Interviewer: The target is a polyketide cyclase, with this sequence: MEAAMWTYQHSIETAAAPEAIWRLWADVDGWGEWNAEIEKIDFRGPFAVGAGIAMTPPGEDPIELTVVELGEGEHFTDEARFGGLVLRTTHRLVPLGPGRTEVVYRMEISGEGADQVGPEIGPGITADWPDTMAALVAHAARG

The starting minibinder is: VNLEGLSYRERRAVRRAEFKEKLEEKELKEIEEALKNGENAGEKIAEILEYFKILRKIVSYVFI

Computed backbone of the complex, before any changes:
Amino acid sequence: MEAAMWTYQHSIETAAAPEAIWRLWADVDGWGEWNAEIEKIDFRGPFAVGAGIAMTPPGEDPIELTVVELGEGEHFTDEARFGGLVLRTTHRLVPLGPGRTEVVYRMEISGEGADQVGPEIGPGITADWPDTMAALVAHAARG
Amino acid sequence: VNLEGLSYRERRAVRRAEFKEKLEEKELKEIEEALKNGENAGEKIAEILEYFKILRKIVSYVFI
């Protein structure tokens, strides 16, 4: 039985090339190179729907992600499960014109208890997104 | 805590520590309230503990 969903979206504009951003997302083994909160990655490609990714934050248990949607060069969505809760994060590139790209992150929390858990913890965990997304585009701009 | 001048990792750590502390305070308040309810306190406390166990796992979530 599906419970109410919590959603949140944040976006930034960047001059970084969308192809450079996509390469960072698609190079899953390299995520820890520009995201210091990832101590370990366990990934067996390819980067496609159905791929499993285990991310280990420093001093924490691994987080198991599954890629559930992917449009090459445009977007992908990963999914994590915590009991009956489902957390989906969509990462999207939107062209805005020459030298201008919008990067959009969207979180959807669904499943058992999502109407209670989402408001309780969604804002707190997505509070990182301005910093996370700034680090991404800064790294993409360097090459 | 003042986030000025902190690195990305330090700011995340401060935000997550404050969030974990807030969750711990809420958990304790809910346990205290459940203890006031008599015969069903044990069952209610078990529900509270499990709920906050799930929340603490999610608070460790990392985004790319």

All structures and outcomes discussed here are computed predictions, not measurements.

The first mutant combines Arg11→Asn, Lys57→Gly and Phe63→Tyr. What happens?

Designer: In the starting binder, Arg11 forms a salt bridge with the target's Asp131, and Lys57 rests against its Phe82. The binder's Phe63 nestles among target residues Thr89, Met107, Ile125 and Trp129. This mutant ranks lower, so the starting design remains the current lead. Asn11 has no lasting contact, Gly57 only grazes Phe82, and Tyr63 loses Thr89 and Trp129. A hydroxyl may suit that largely nonpolar pocket poorly, but any of these losses could be responsible.

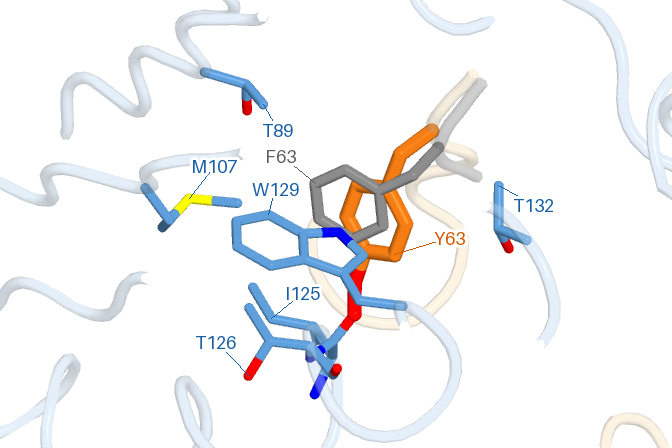
Phe63→Tyr, with the old side chain in gray, the new one in orange, and target residues including Thr89, Met107 and Trp129 in blue. In every panel, a dashed line is a polar contact in that particular model; the text counts only contacts that most of the models share.

Interviewer: What about Lys22→Arg?

Designer: Lys22, in the binder's first helix, makes no stable contact with the target. The ranking is essentially unchanged. Arginine finds no partner either, which probably explains why.

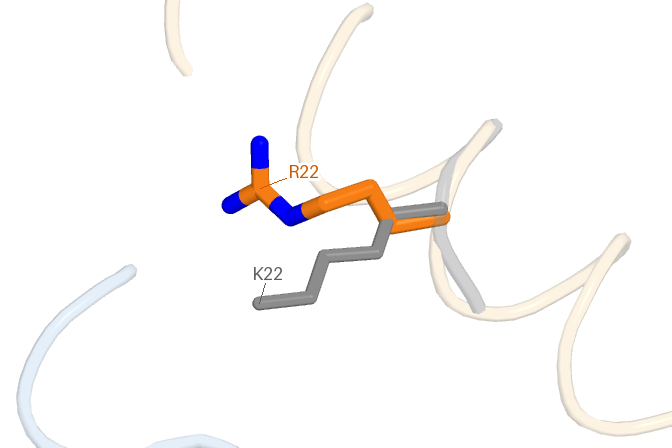
Lys22→Arg, with no target residue near enough to draw.

Interviewer: And if Lys22→Arg comes with Tyr8→Gln and Arg12→Met?

Designer: In that same helix, Tyr8 touches the target's Asp131 and hydrogen-bonds to its Thr132, while Arg12 pairs with its Glu37 and Asp128. The mutant ranks about level and is not kept. Gln8 hydrogen-bonds to the Asp131 backbone, and Met12 lies against Glu37, Asp128 and Asp131. The binder's Arg9 loses its salt bridge to Glu37, but its Arg16 gains one, so neighboring arginines may cover for each other.

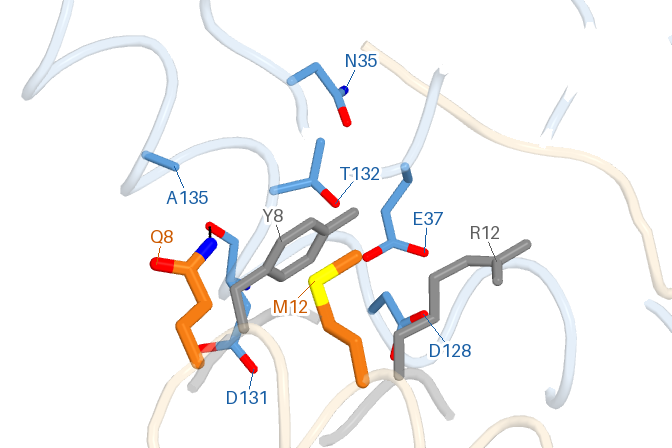
Arg12→Met and Tyr8→Gln beside target residues Glu37, Asp128, Asp131 and Thr132.

Interviewer: How does Leu3→Met fare?

Designer: Leu3 sits in the binder's opening loop, without a regular target partner. The ranking hardly moves. Methionine also stays unengaged, so the interface presumably feels little difference.

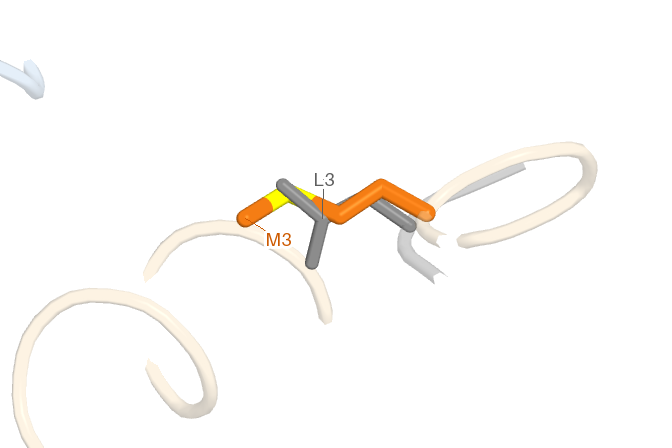
Leu3→Met, with no target residue within drawing range.

Interviewer: What does Val62→Ile do?

Designer: Val62, in the binder's tail, contacts the target's Glu37, Ile38 and Pro57. The result is roughly a tie, and valine stays. The larger isoleucine also reaches the target's Met55 and Ile63, but the added contact brings no predicted advantage.

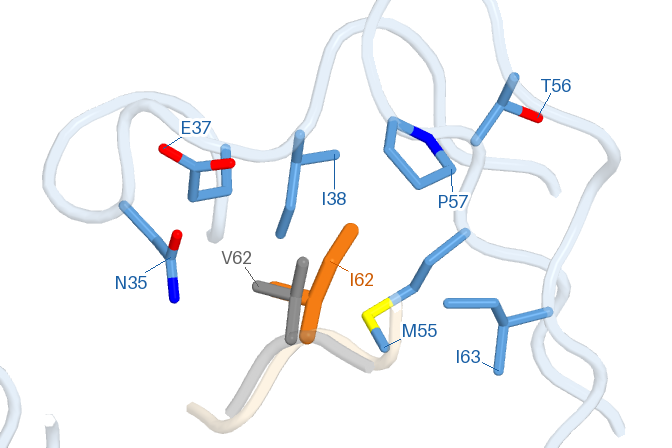
Val62→Ile among target residues Glu37, Ile38, Met55, Pro57 and Ile63.

Interviewer: How about Tyr8→Gln and Arg12→Met with Tyr61→Gly?

Designer: Tyr8 and Arg12 face the target's acidic patch, while Tyr61 in the tail lies against target residues Ile63, Ala80, Phe82 and Leu87. This one ranks about the same, leaving the current lead in place. Gln8 now hydrogen-bonds to the backbone of the target's Trp34, and Gly61 only skims the surface. The binder's Phe63 picks up Phe82, which may partly compensate for the missing ring, although it gives up the target's Asn35 and Thr89.

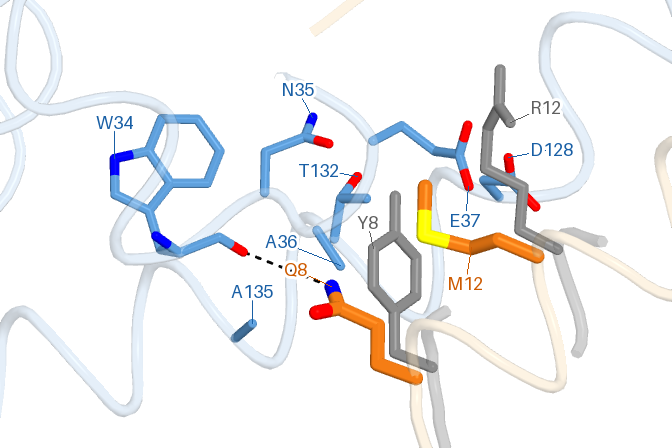
Tyr8→Gln and Arg12→Met near target residues Trp34, Ala36, Glu37, Asp128 and Thr132.

Interviewer: What comes of Arg11→His, Arg12→Ala and Ser60→Arg?

Designer: Between them, the original arginines pair with the target's Asp131, Glu37 and Asp128, and Ser60 hydrogen-bonds to its Glu60. The mutant ranks lower. His11 and Ala12 form no salt bridges, and Arg60 touches Glu60 without pairing with its charge. Removing positive charge opposite the acidic patch is a plausible cause, though the mutations cannot be separated.

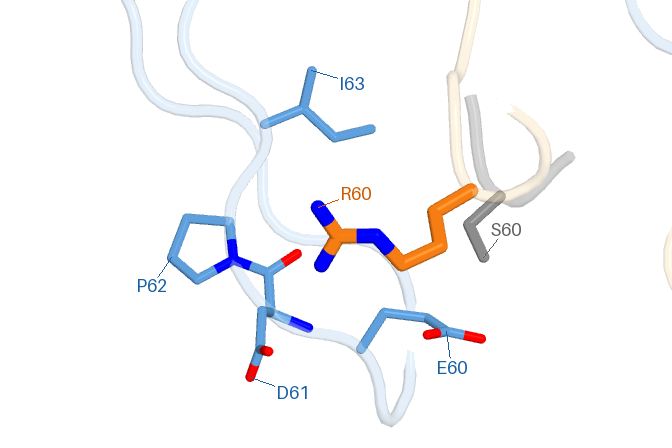
Ser60→Arg beside target residues Glu60, Asp61, Pro62 and Ile63.

Interviewer: And Tyr8→Asp alone?

Designer: Tyr8 leans on the target's Asp131 and Thr132. There is no appreciable change in rank, so tyrosine is retained. Asp8 puts a negative charge near Asp131, while the binder's Arg12 takes over hydrogen bonding to Thr132. Position 8 appears tolerant.

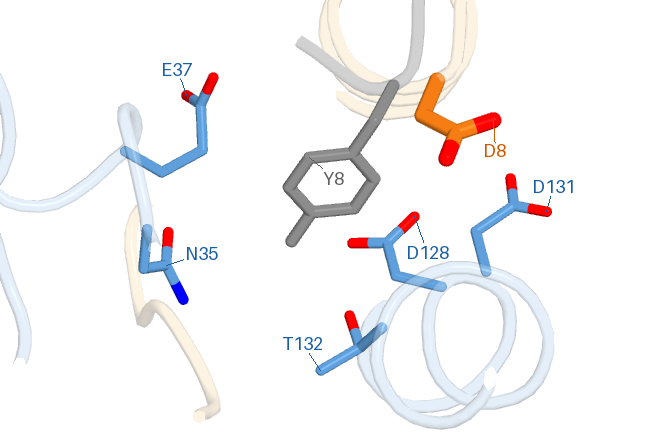
Tyr8→Asp near target residues Glu37, Asp128, Asp131 and Thr132.

Interviewer: Where do Arg12→Glu, Tyr51→Phe and Leu55→Ala leave the design?

Designer: Arg12 bridges the target's Glu37 and Asp128. On the binder's second helix, Tyr51 contacts the target's Gln116 and Val117, and Leu55 its Val117 and Ile121. The combination ranks lower than the current lead. Glu12 faces acids of its own charge, Phe51 preserves the tyrosine's contacts, and Ala55 no longer reaches Val117. Charge repulsion and reduced hydrophobic packing could both contribute.

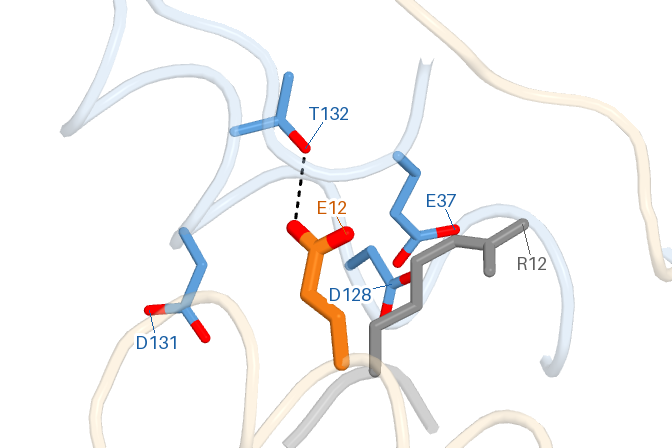
Arg12→Glu with target residues Glu37, Asp128, Asp131 and Thr132.

Interviewer: What happens with Phe19→Met?

Designer: Phe19, on the binder's first helix, lies over Ile121 and Gly124 of a target helix. This mutant ranks higher and becomes the current lead. Met19 keeps those partners and adds the target's Ile125, while the binder's Phe63 gains the target's Thr126. Some contacts lapse, including the salt bridge from the binder's Arg15 to the target's Asp131. The credit belongs to this single mutation, perhaps because a flexible chain follows the helix surface better than a rigid ring.

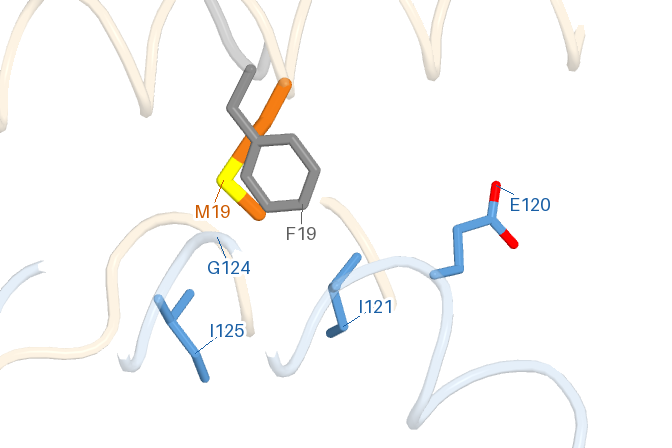
Phe19→Met against target residues Glu120, Ile121, Gly124 and Ile125.

Interviewer: With Met19 in place, what does Lys22→Arg do?

Designer: Lys22 still lacks a consistent partner on the target. The rank holds about steady, and lysine stays. Arginine makes no lasting contact either, consistent with the earlier result.

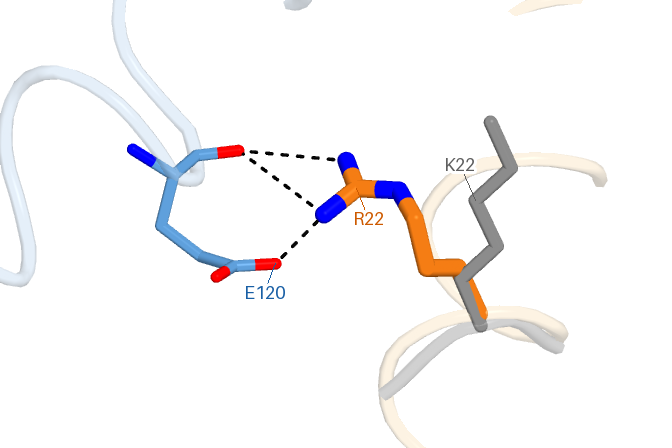
Lys22→Arg near the target's Glu120.

Interviewer: How about Arg12→Met, Arg15→Ile and Phe63→Trp?

Designer: Both arginines pair with the target's Asp128, with Arg12 also reaching its Glu37 and Arg15 its Ala127. Phe63 occupies the target pocket around Met107 and Trp129. The mutant comes out about even and is not carried forward. Met12 and Ile15 trade salt bridges for packing, and the binder's Arg16 again picks up Glu37. Trp63 extends to target residues Ile63, Leu65, Ala80 and Leu87, so new hydrophobic contact may offset the lost charge pairs.

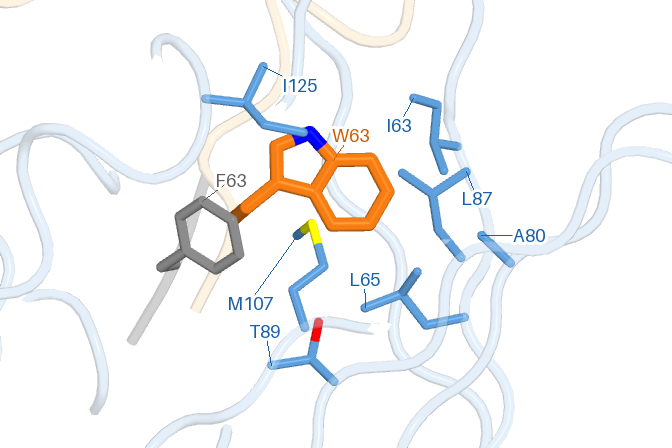
Phe63→Trp among target residues Ile63, Leu65, Ala80, Leu87 and Met107.

Interviewer: And Phe63→Trp together with Tyr8→Gln and Lys22→Arg?

Designer: In the current lead, Phe63 fills its pocket, Tyr8 touches the target's Asp131, and Lys22 is unengaged. Here the mutant ranks lower. Gln8 keeps Asp131, Arg22 forms a salt bridge with the target's Glu120, and Trp63 hydrogen-bonds to its Thr89. However, the binder's Tyr61 and Val62 lose the target's Phe82 and Ile38, respectively. The bulkier ring may disturb its neighbors in this combination, but the contacts give no clear explanation.

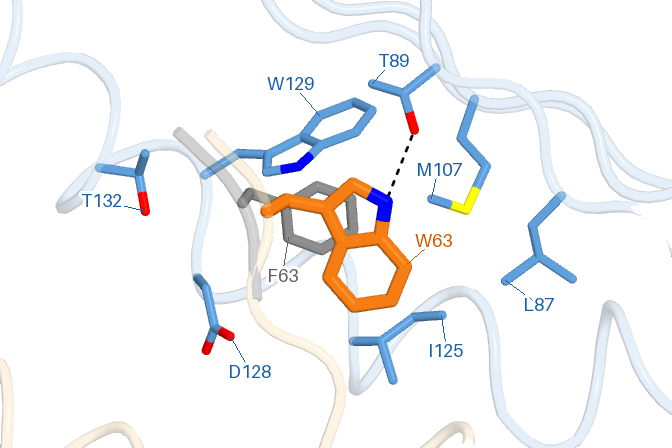
Phe63→Trp with target residues Leu87, Thr89, Met107, Ile125 and Trp129.

Interviewer: What is the result of Ile54→Thr, Lys57→Arg and Ser60→Pro?

Designer: Ile54 and Lys57, on the binder's second helix, both contact the target's Phe82, and Ser60 hydrogen-bonds to its Glu60. The mutant ranks higher, so all three mutations join Met19 in the current lead. Thr54 only brushes the target, Arg57 stays against Phe82, and Pro60 rests on Glu60 without the hydrogen bond. Elsewhere, the binder's Arg15 regains the target's Asp131, while Lys20 of the binder loses its salt bridge to Glu60. Proline might steady the start of the tail by restricting the backbone, but the contacts do not settle the cause, and no mutation is isolated.

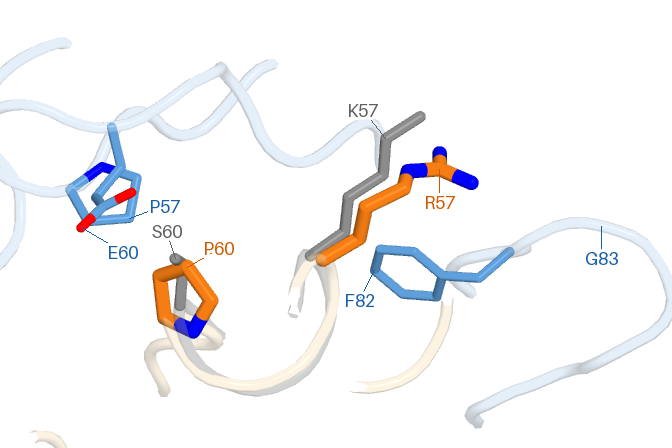
Ser60→Pro and Lys57→Arg near target residues Pro57, Glu60, Phe82 and Gly83.

Interviewer: What about Arg15→Lys, Arg57→His and Ile58→Leu?

Designer: Arg15 touches the target's Ala127 and pairs with its Asp128 and Asp131. Arg57 and Ile58 share the target's Phe82, and Ile58 also meets its Ile121. This combination ranks lower and is dropped. His57 and Leu58 keep those partners, with Leu58 adding the target's Leu87, but Lys15 holds only Asp128. The binder's Arg9 and Arg11 also lose their salt bridges, although others form. Arginine's broad charged group may span neighboring acids better than lysine does, though the other mutations could matter too.

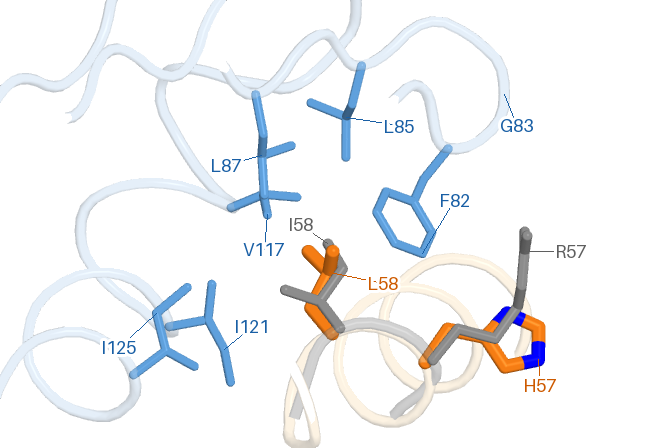
Ile58→Leu and Arg57→His beside target residues Phe82, Leu85, Leu87 and Ile121.

Interviewer: How do Arg15→Leu, Met19→Tyr and Ile58→Tyr fare?

Designer: Arg15 engages the acidic patch, Met19 covers the target's Ile121, Gly124 and Ile125, and Ile58 sits against its Phe82 and Ile121. The mutant ranks far lower. Its placement on the target cannot be predicted reliably, so there are no new contacts to interpret. Two bulky tyrosines might crowd the surface around Ile121 while leucine removes salt bridges, but that is conjecture.

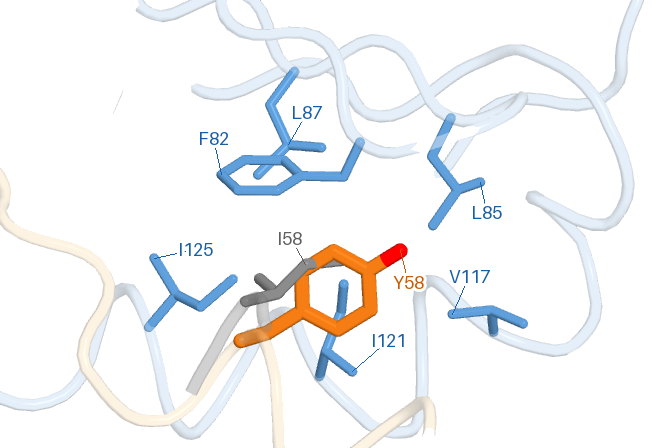
Ile58→Tyr with target residues Phe82, Leu87, Val117, Ile121 and Ile125.

Interviewer: Which design is best overall?

Designer: The one carrying Phe19→Met, Ile54→Thr, Lys57→Arg and Ser60→Pro. It ranks far higher than the starting design, and its interface is predicted with confidence. Its sequence is: VNLEGLSYRERRAVRRAEMKEKLEEKELKEIEEALKNGENAGEKIAEILEYFKTLRRIVPYVFI

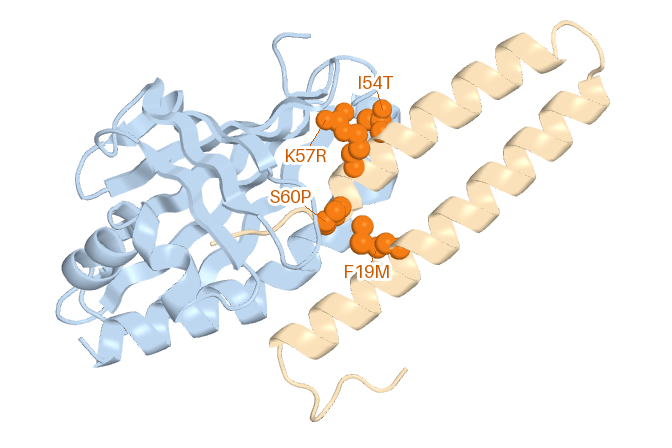
The final complex, with the target in pale blue, the binder in pale orange, and side chains that differ from the start as orange spheres.

Interviewer: So what does this target want from a binder?

Designer: The predictions favor a positively charged first helix and a hydrophobic tail. Binder arginines at 9, 11, 12, 15 and 16 face the target's Glu37, Asp128 and Asp131, and the binder's Lys26 pairs with the target's Glu120. Methionine at binder position 19, over the target's Ile121, Gly124 and Ile125, is the one gain traced to a single mutation.

On the binder's second helix, Tyr51 and Leu55 cover the target's Val117, while Arg57 and Ile58 meet its Phe82. Thr54, Arg57 and Pro60 are favored as a set. In the tail, aromatic residues at 61 and 63 and branched nonpolar ones at 62 and 64 fill the hydrophobic site, with backbone hydrogen bonds from Phe63 to the target's Asn35 and from Ile64 to its Tyr105.

Binder positions 3, 8, 22 and 62 tolerate the single mutations tried, and even Met12 or Gly61 can pass in combination. The warnings all come from combined mutations, so they are tentative. The predictions lean against losing the Arg11 salt bridge, placing an acid at 12, shrinking Leu55, or introducing tyrosine at 63, and most strongly against tyrosines at 19 and 58 together with leucine at 15.